Interviewer: The starting design is a nanobody with this sequence: QVQLVESGGGSVQAGGSLRLSCAASGNINPGYPVGWFRQAPGKEREGVAALRASKRSLYYADSVKGRFTVSLDNAKNTVYLQMNSLKPEDTALYYCAADRNVSALSIFRSDKYSYWGQGTQVTVSA

Its target is a Roadblock/LAMTOR2 domain-containing protein from Rhodobacterales: MSIVEKLDSLRAAAPGCSLAAFGDLNTRLVLRTSAARPWPQERLDELCMQAARCFASADSPGVAEHFLEEGARIDQAILLEPSEVRLFLRAPEEESDLLCVVCHSVGDFERVERLARDTVRIL

In silico complex, binder last:
């Protein structure tokens, strides 16, 4: 499956989610999208920047080593907005690989989290 | 029992930065969600940022949109809130809170937290 097809599958399984995007935290670019309506590039750039800022302090040398077991680190960030939830996940093997999921309905958010984690592992 | 003490508050001009600390005396283990809340005069207490270390997850409210970040020094049993690009609207009494059973969607519901600090004042002048 292509990256876009995997993102489409995520959205099909999570109908409250209006956007799924694959990006790169180092370049801060969104590279592939699946969306109910096209997003302007400016909004995609902002989304990736938000994800990068959410992870920035968690990756500080001494701090990251103190969160979890040795070798583990923060790999999920959630931005709670009045009308939507933004979920940011970074891939376990490719540290710069980013999955963004934007949902306007959060009926079963834990299911969306599981689907997103499964998706980010195969991108 | 968990006891929480905030520090690091103060006065700063708009655009400035502050770092708040939440020192725990007692057993805050990686399983306890820790949330930062604030309350301005005449307003309800609102959540701004939180950490669920056991889930490797950070949470931020829309009002702080990447201006605030949460971190943990587990060796010092201390949670930090780094506040950048401060605005007068950020003026409030800031609290840290902890509880065993807060979920992702309830992370900013203050009625779900059992342990609270006494608060530290942040004042941002124009």
């Amino acid at each position: 499956m292509s990256i876009v097809e995997k993102l489409d599958s995520l959205r099909a399984a999570a109908p409250g989610c209006s956007l799924a995007a694959f990006g790169d935290l180092n370049t801060r670019l969104v590279l592939r999208t699946s969306a109910a309506r096209p997003w302007p590039q400016e909004r995609l750039d902002e989304l990736c920047m938000q994800a990068a800022r959410c992870f920035a302090s968690a990756d500080s040398p001494g701090v990251a080593e103190h969160f979890l077991e040795e070798g583990a680190r923060i790999d999920q960030a959630i931005l709670l907005e009045p009308s939507e939830v933004r979920l940011f996940l970074r891939a376990p093997e490719e540290e710069s690989d980013l999955l963004c999921v934007v949902c306007h309905s959060v009926g079963d958010f834990e299911r969306v989290e599981r689907l997103a984690r499964d998706t980010v592992r195969i991108l | 029992q968990v006891q929480l003490v905030e520090s690091g508050g103060g006065s700063v001009q708009a655009g400035g930065s502050l770092r708040l600390s939440c020192a725990a005396s007692g057993n805050i283990n990686p399983g306890y969600p820790v949330g930062w809340f604030r309350q301005a005069p005449g307003k309800e207490r609102e959540g701004v940022a939180a950490l669920r270390a056991s889930k490797r997850s950070l949470y931020y409210a829309d009002s702080v949109k990447g201006r605030f970040t949460v971190s943990l020094d587990n060796a010092k049993n201390t949670v930090y809130l780094q506040m950048n690009s401060l605005k007068p609207e950020d003026t409030a009494l800031y609290y840290c809170a902890a509880d065993r059973n807060v979920s992702a969607l309830s992370i900013f519901r203050s009625d779900k937290y059992s342990y609270w600090g006494q608060g530290t004042q942040v004042t941002v002048s124009a």

How does the nanobody sit?

Designer: Its CDR2 and adjoining framework pair with a target strand, making backbone hydrogen bonds along target D75 to L80. Binder L51 and L72 rest against target F67, while CDR3 reaches target L80, V106 and F109. Numbering is sequential along each chain. All structures and outcomes here are computed, not measured, so real binding may differ.

Interviewer: Does R56Y make it a weaker binder?

Designer: Yes, it is predicted to be weaker. This CDR2 arginine forms a salt bridge with target D75 and a hydrogen bond to the backbone of target R73. Tyrosine keeps the strand pairing but loses both, which probably explains the drop.

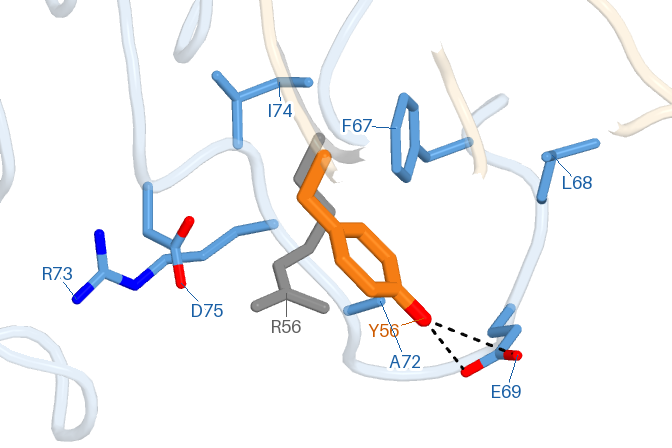
R56Y is shown with the old side chain gray, the new one orange, and target residues including R73 and D75 blue. Throughout, dashed lines are the polar contacts of just the one model drawn; the text follows the consensus of the predictions, so the two can differ.

Interviewer: Describe the change in affinity from R56Y+S103E+A104S.

Designer: Predicted affinity rises, making this the running best. In CDR3, S104 keeps alanine's contact with target F109 and adds a hydrogen bond to target E113. Binder 103, previously without a steady partner, meets target E110 despite their like charges, and Y56 reaches target F67. Since R56Y alone hurts, the CDR3 pair seems responsible, though its two mutations cannot be separated.

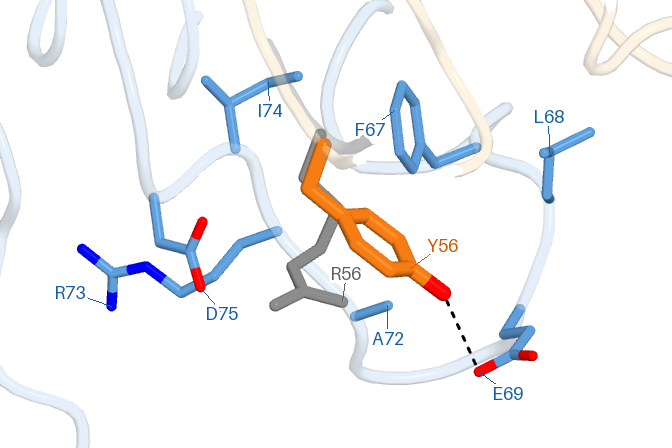
R56Y appears beside target F67, A72, R73 and I74.

Interviewer: Does A53P+Y56G leave binding intact?

Designer: No, it impairs predicted binding. In CDR2, proline loses alanine's contact with target F67 and only grazes target L68 and A72. Glycine keeps the backbone bonds but gives up all of tyrosine's packing. Either loss could matter.

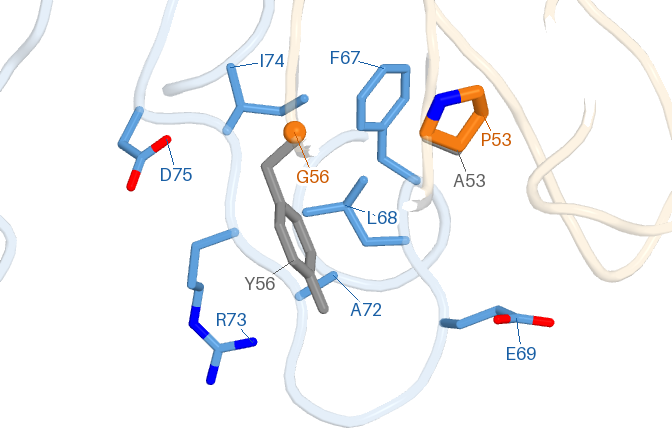
A53P+Y56G is shown with target F67, L68 and A72.

Interviewer: Would P30S+L58I disrupt binding?

Designer: No, it enhances modelled binding, and both mutations carry forward. Where CDR2 leucine touches target I74, isoleucine also reaches target C54 and A77, so its branched shape may fit this hydrophobic patch better. Binder 30, in CDR1, only brushes target L68 before and after, but could still contribute.

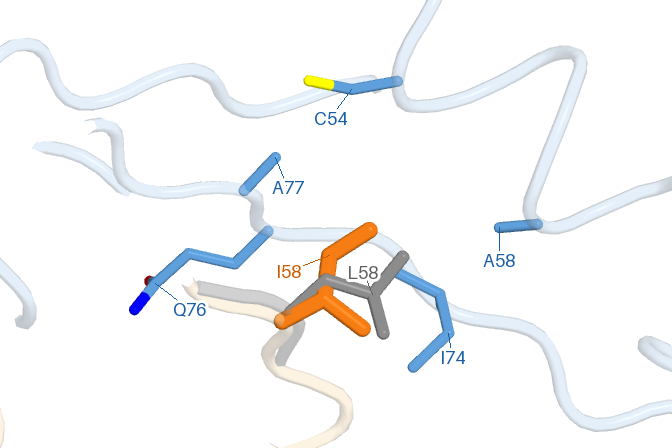
L58I appears among target C54, I74 and A77.

Interviewer: Is L105A+I107G an improvement over the running best?

Designer: No, it is predicted to be a large step backward. In CDR3, L105 lies against target V85 and F109, and I107 skims target L80. Trimming both plausibly removes hydrophobic support, but the variant cannot be placed reliably, so its contacts are unknown.

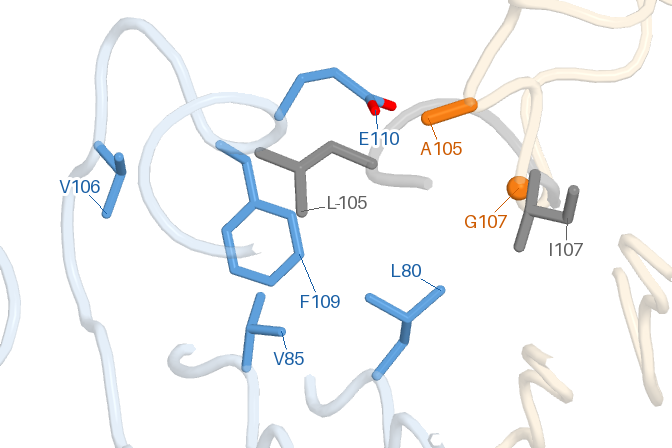
L105A+I107G is laid onto the earlier design's pose, near target L80, V85 and F109.

Interviewer: Does G31P weaken binding?

Designer: No, predicted binding is stronger, and P31 joins the running best. This CDR1 glycine has no steady contact, and proline merely grazes target L68. That explains little; proline may instead stiffen the loop in a useful shape.

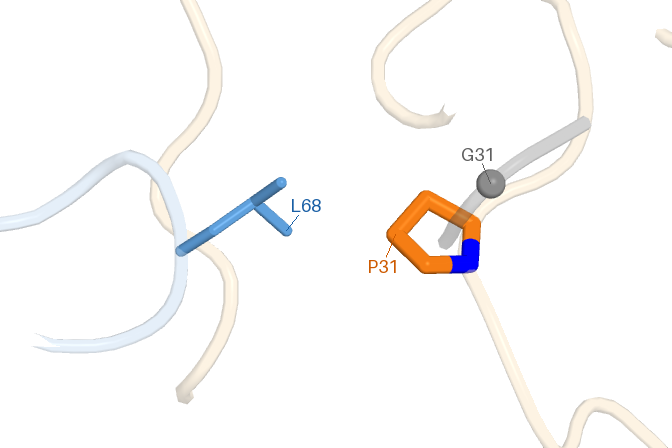
G31P is shown with target L68.

Interviewer: How does affinity change with L51V+F108M?

Designer: Predicted affinity falls sharply. Binder L51 lightly touches target F67 and I74, while valine settles against that F67. Binder 108 contacts target L80 as either residue. The contacts leave the fall unexplained, though the original side chains might support the binder's loops.

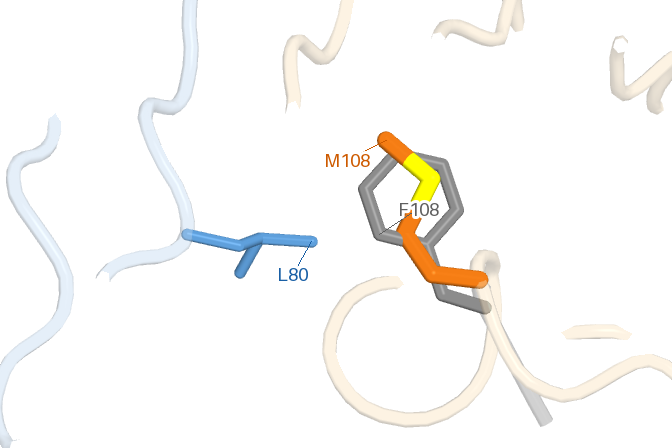
F108M appears beside target L80.

Interviewer: Does E103S+L105I+R109E leave binding intact?

Designer: No, these CDR3 mutations badly impair predicted binding. Serine retains only a faint contact with target E110, and isoleucine trades target V85 for V106. Binder 109 has no steady partner either way. Binder A53 and Y56 also lose target F67, suggesting a wider shift that cannot be pinned on one mutation.

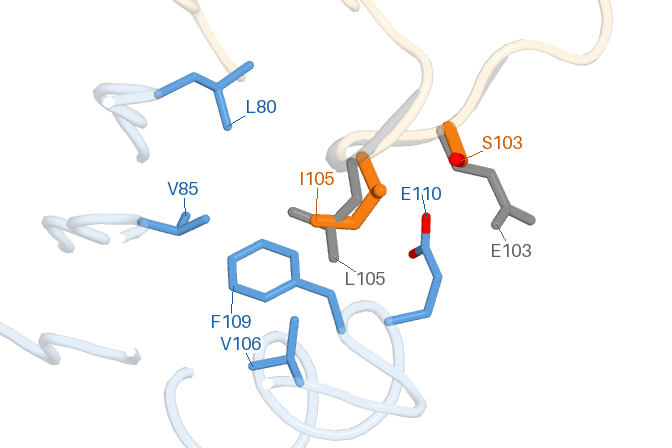
E103S+L105I is shown with target V85, V106, F109 and E110.

Interviewer: Would L51F disrupt binding?

Designer: Yes, modelled binding is severely disrupted. Phenylalanine engages target F67 more than leucine does, but binder Y56 loses that residue, binder Y60 loses target L79, and binder D73 loses target H66. The larger ring may make its own contact by displacing others.

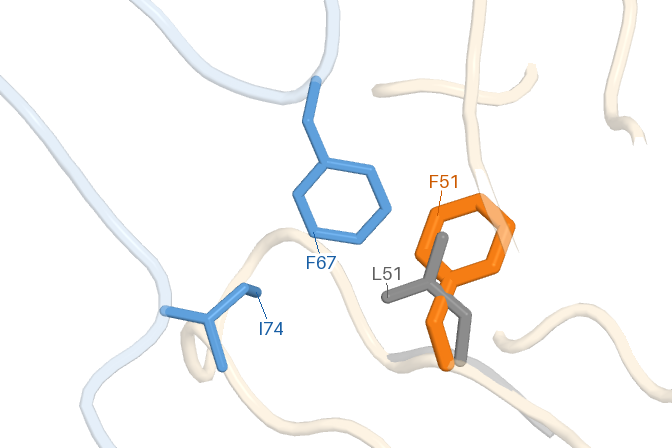
L51F appears with target F67 and I74.

Interviewer: Is A53K+F108L an improvement over the running best?

Designer: No, it is a large predicted setback. Alanine sits against target F67, whereas the long, charged lysine only skims it, and binder Y56 loses it too. Leucine at 108 still meets target L80. New salt bridges from binder K55 to target E110 and E113 apparently cannot offset the poorer packing.

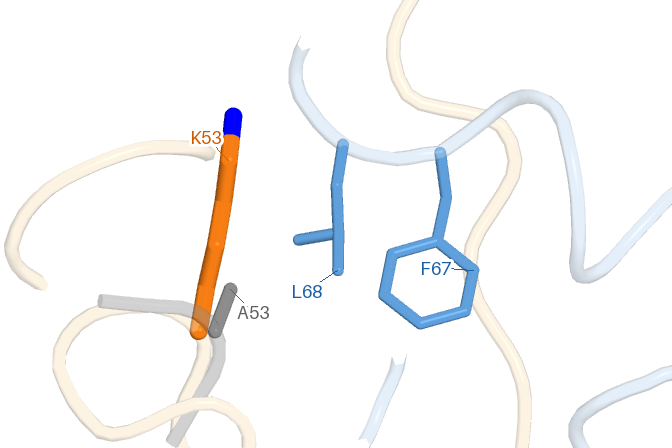
A53K is shown beside target F67 and L68.

Interviewer: Does Y56L make this a weaker binder?

Designer: Yes, weaker in the prediction. Leucine keeps the backbone bonds and target L68, and leans on target D75, but loses target F67 and R73. Binder A53 also parts from target F67. Tyrosine's broad ring seems to cover this patch better.

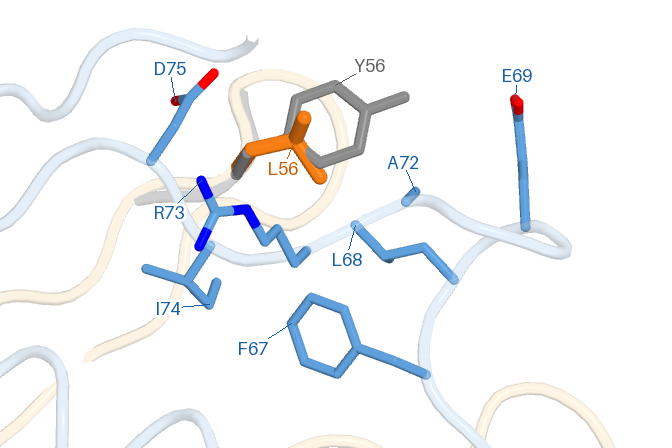
Y56L appears with target F67, L68, R73 and D75.

Interviewer: Describe the change in affinity from Y56R+S57A.

Designer: Predicted affinity falls. Arginine restores the salt bridge to target D75 but lacks tyrosine's contacts with target F67 and L68, and sits near the positive target R117. Alanine loses serine's hydrogen bond to target Q76. Since arginine beats tyrosine in the starting design, the cost may come from S57A or the changed surroundings.

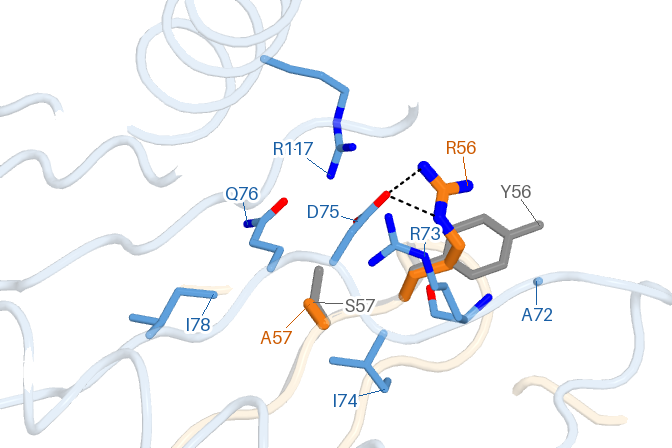
Y56R+S57A is shown with target D75, Q76 and R117.

Interviewer: Does Y59R+F108Y leave binding intact?

Designer: No, predicted binding is greatly impaired. Binder Y59 and F108 cover target I78 and L80, respectively. Bringing a charge and a hydroxyl to those nonpolar residues may be costly, but there is no dependable structure to confirm it.

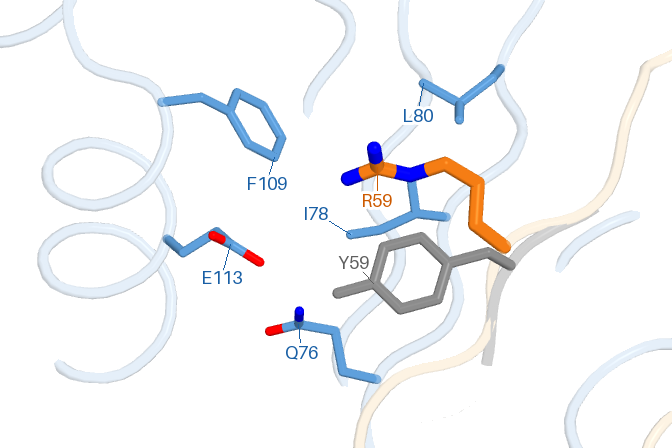
Y59R is laid onto the earlier design's pose, near target I78 and L80.

Interviewer: Would R52Y+I58V disrupt binding?

Designer: Yes, computed binding suffers. In CDR2, tyrosine gives up arginine's salt bridge with target E110 and finds no steady replacement. The shorter valine keeps target I74 and A77 but no longer reaches C54. Either change could account for it.

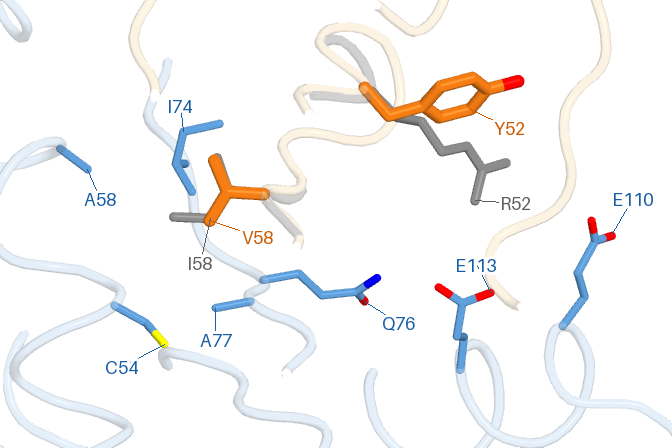
R52Y+I58V appears with target C54, I74, A77 and E110.

Interviewer: Is I58A+E103S an improvement over the running best?

Designer: No, it is predicted to be far worse, with no trustworthy placement on the target. Alanine is probably too small for isoleucine's spot among target C54, I74 and A77, and serine may forfeit glutamate's contact with target E110.

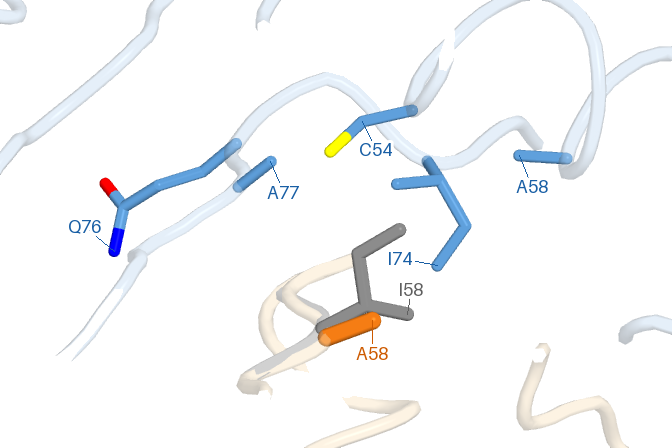
I58A is laid onto the earlier design's pose, among target C54, I74 and A77.

Interviewer: Does Y56G+E103S weaken binding?

Designer: Yes, expected binding is much weaker. It removes the ring lying against target F67, L68 and R73, and the glutamate beside target E110; the resulting arrangement is uncertain. Every variant containing E103S fares badly, but none isolates it.

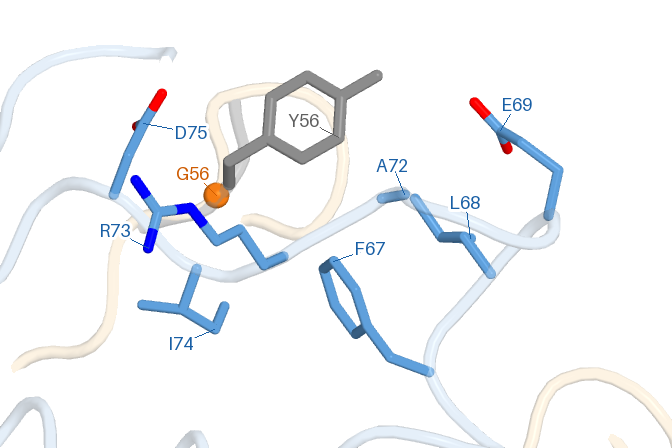
Y56G is laid onto the earlier design's pose, beside target F67, L68 and R73.

Interviewer: How does affinity change with I107V?

Designer: Predicted affinity holds about steady, and the running best keeps I107. Both side chains only brush target L80, which may explain the tolerance. Binder R52 loses its salt bridge to target E110, and binder E103 its packing there, so neither contact looks indispensable.

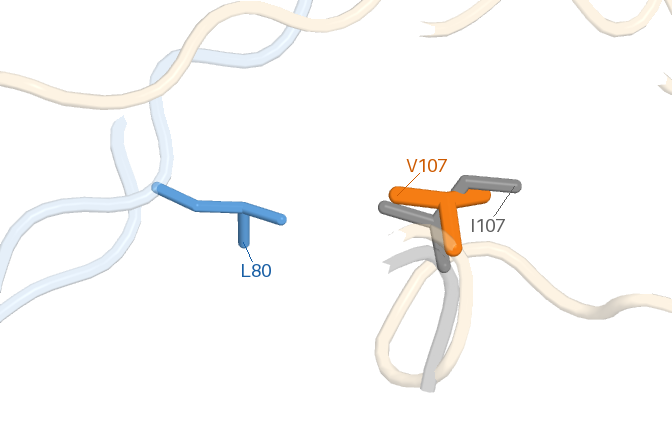
I107V is shown beside target L80.

Interviewer: Which design is best overall?

Designer: The one carrying P30S+G31P+R56Y+L58I+S103E+A104S, which has a confidently modelled interface and is predicted to bind far better than the start. Its sequence is: QVQLVESGGGSVQAGGSLRLSCAASGNINSPYPVGWFRQAPGKEREGVAALRASKYSIYYADSVKGRFTVSLDNAKNTVYLQMNSLKPEDTALYYCAADRNVESLSIFRSDKYSYWGQGTQVTVSA

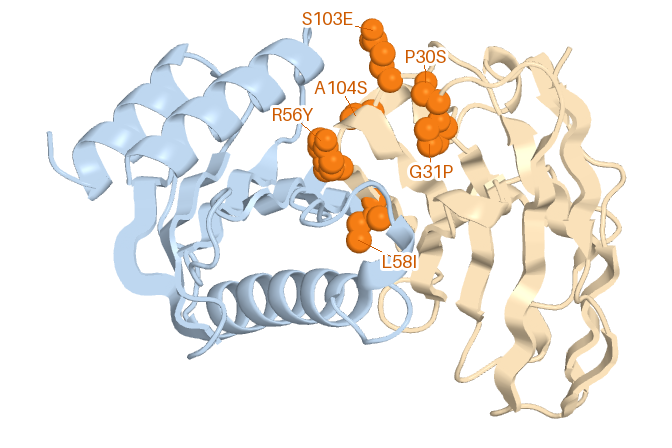
The final complex shows the target in pale blue and the binder in pale orange, with side chains that differ from the start as orange spheres.

Interviewer: What does this target want from a binder?

Designer: The predictions favor backbone pairing between binder 56 to 62 and target D75 to L80, flanked by well-fitted hydrophobic side chains. That means isoleucine at binder 58 against target C54, I74 and A77, with a small A53 and, in this background, an aromatic Y56 against target F67. Binder Y59 and F108 cover target I78 and L80, and binder L105 meets target V85 and F109.

They also favor serines at binder 57 and 104, hydrogen bonding to target Q76 and E113, along with proline at binder 31 and glutamate at binder 103, despite its acidic neighbor.

On the binder, they argue against phenylalanine at 51 and leucine at 56. Less certainly, because those mutations come in combinations, they disfavor shrinking 58 or 105, putting glycine at 56, adding charge at 53 or 59, and replacing F108.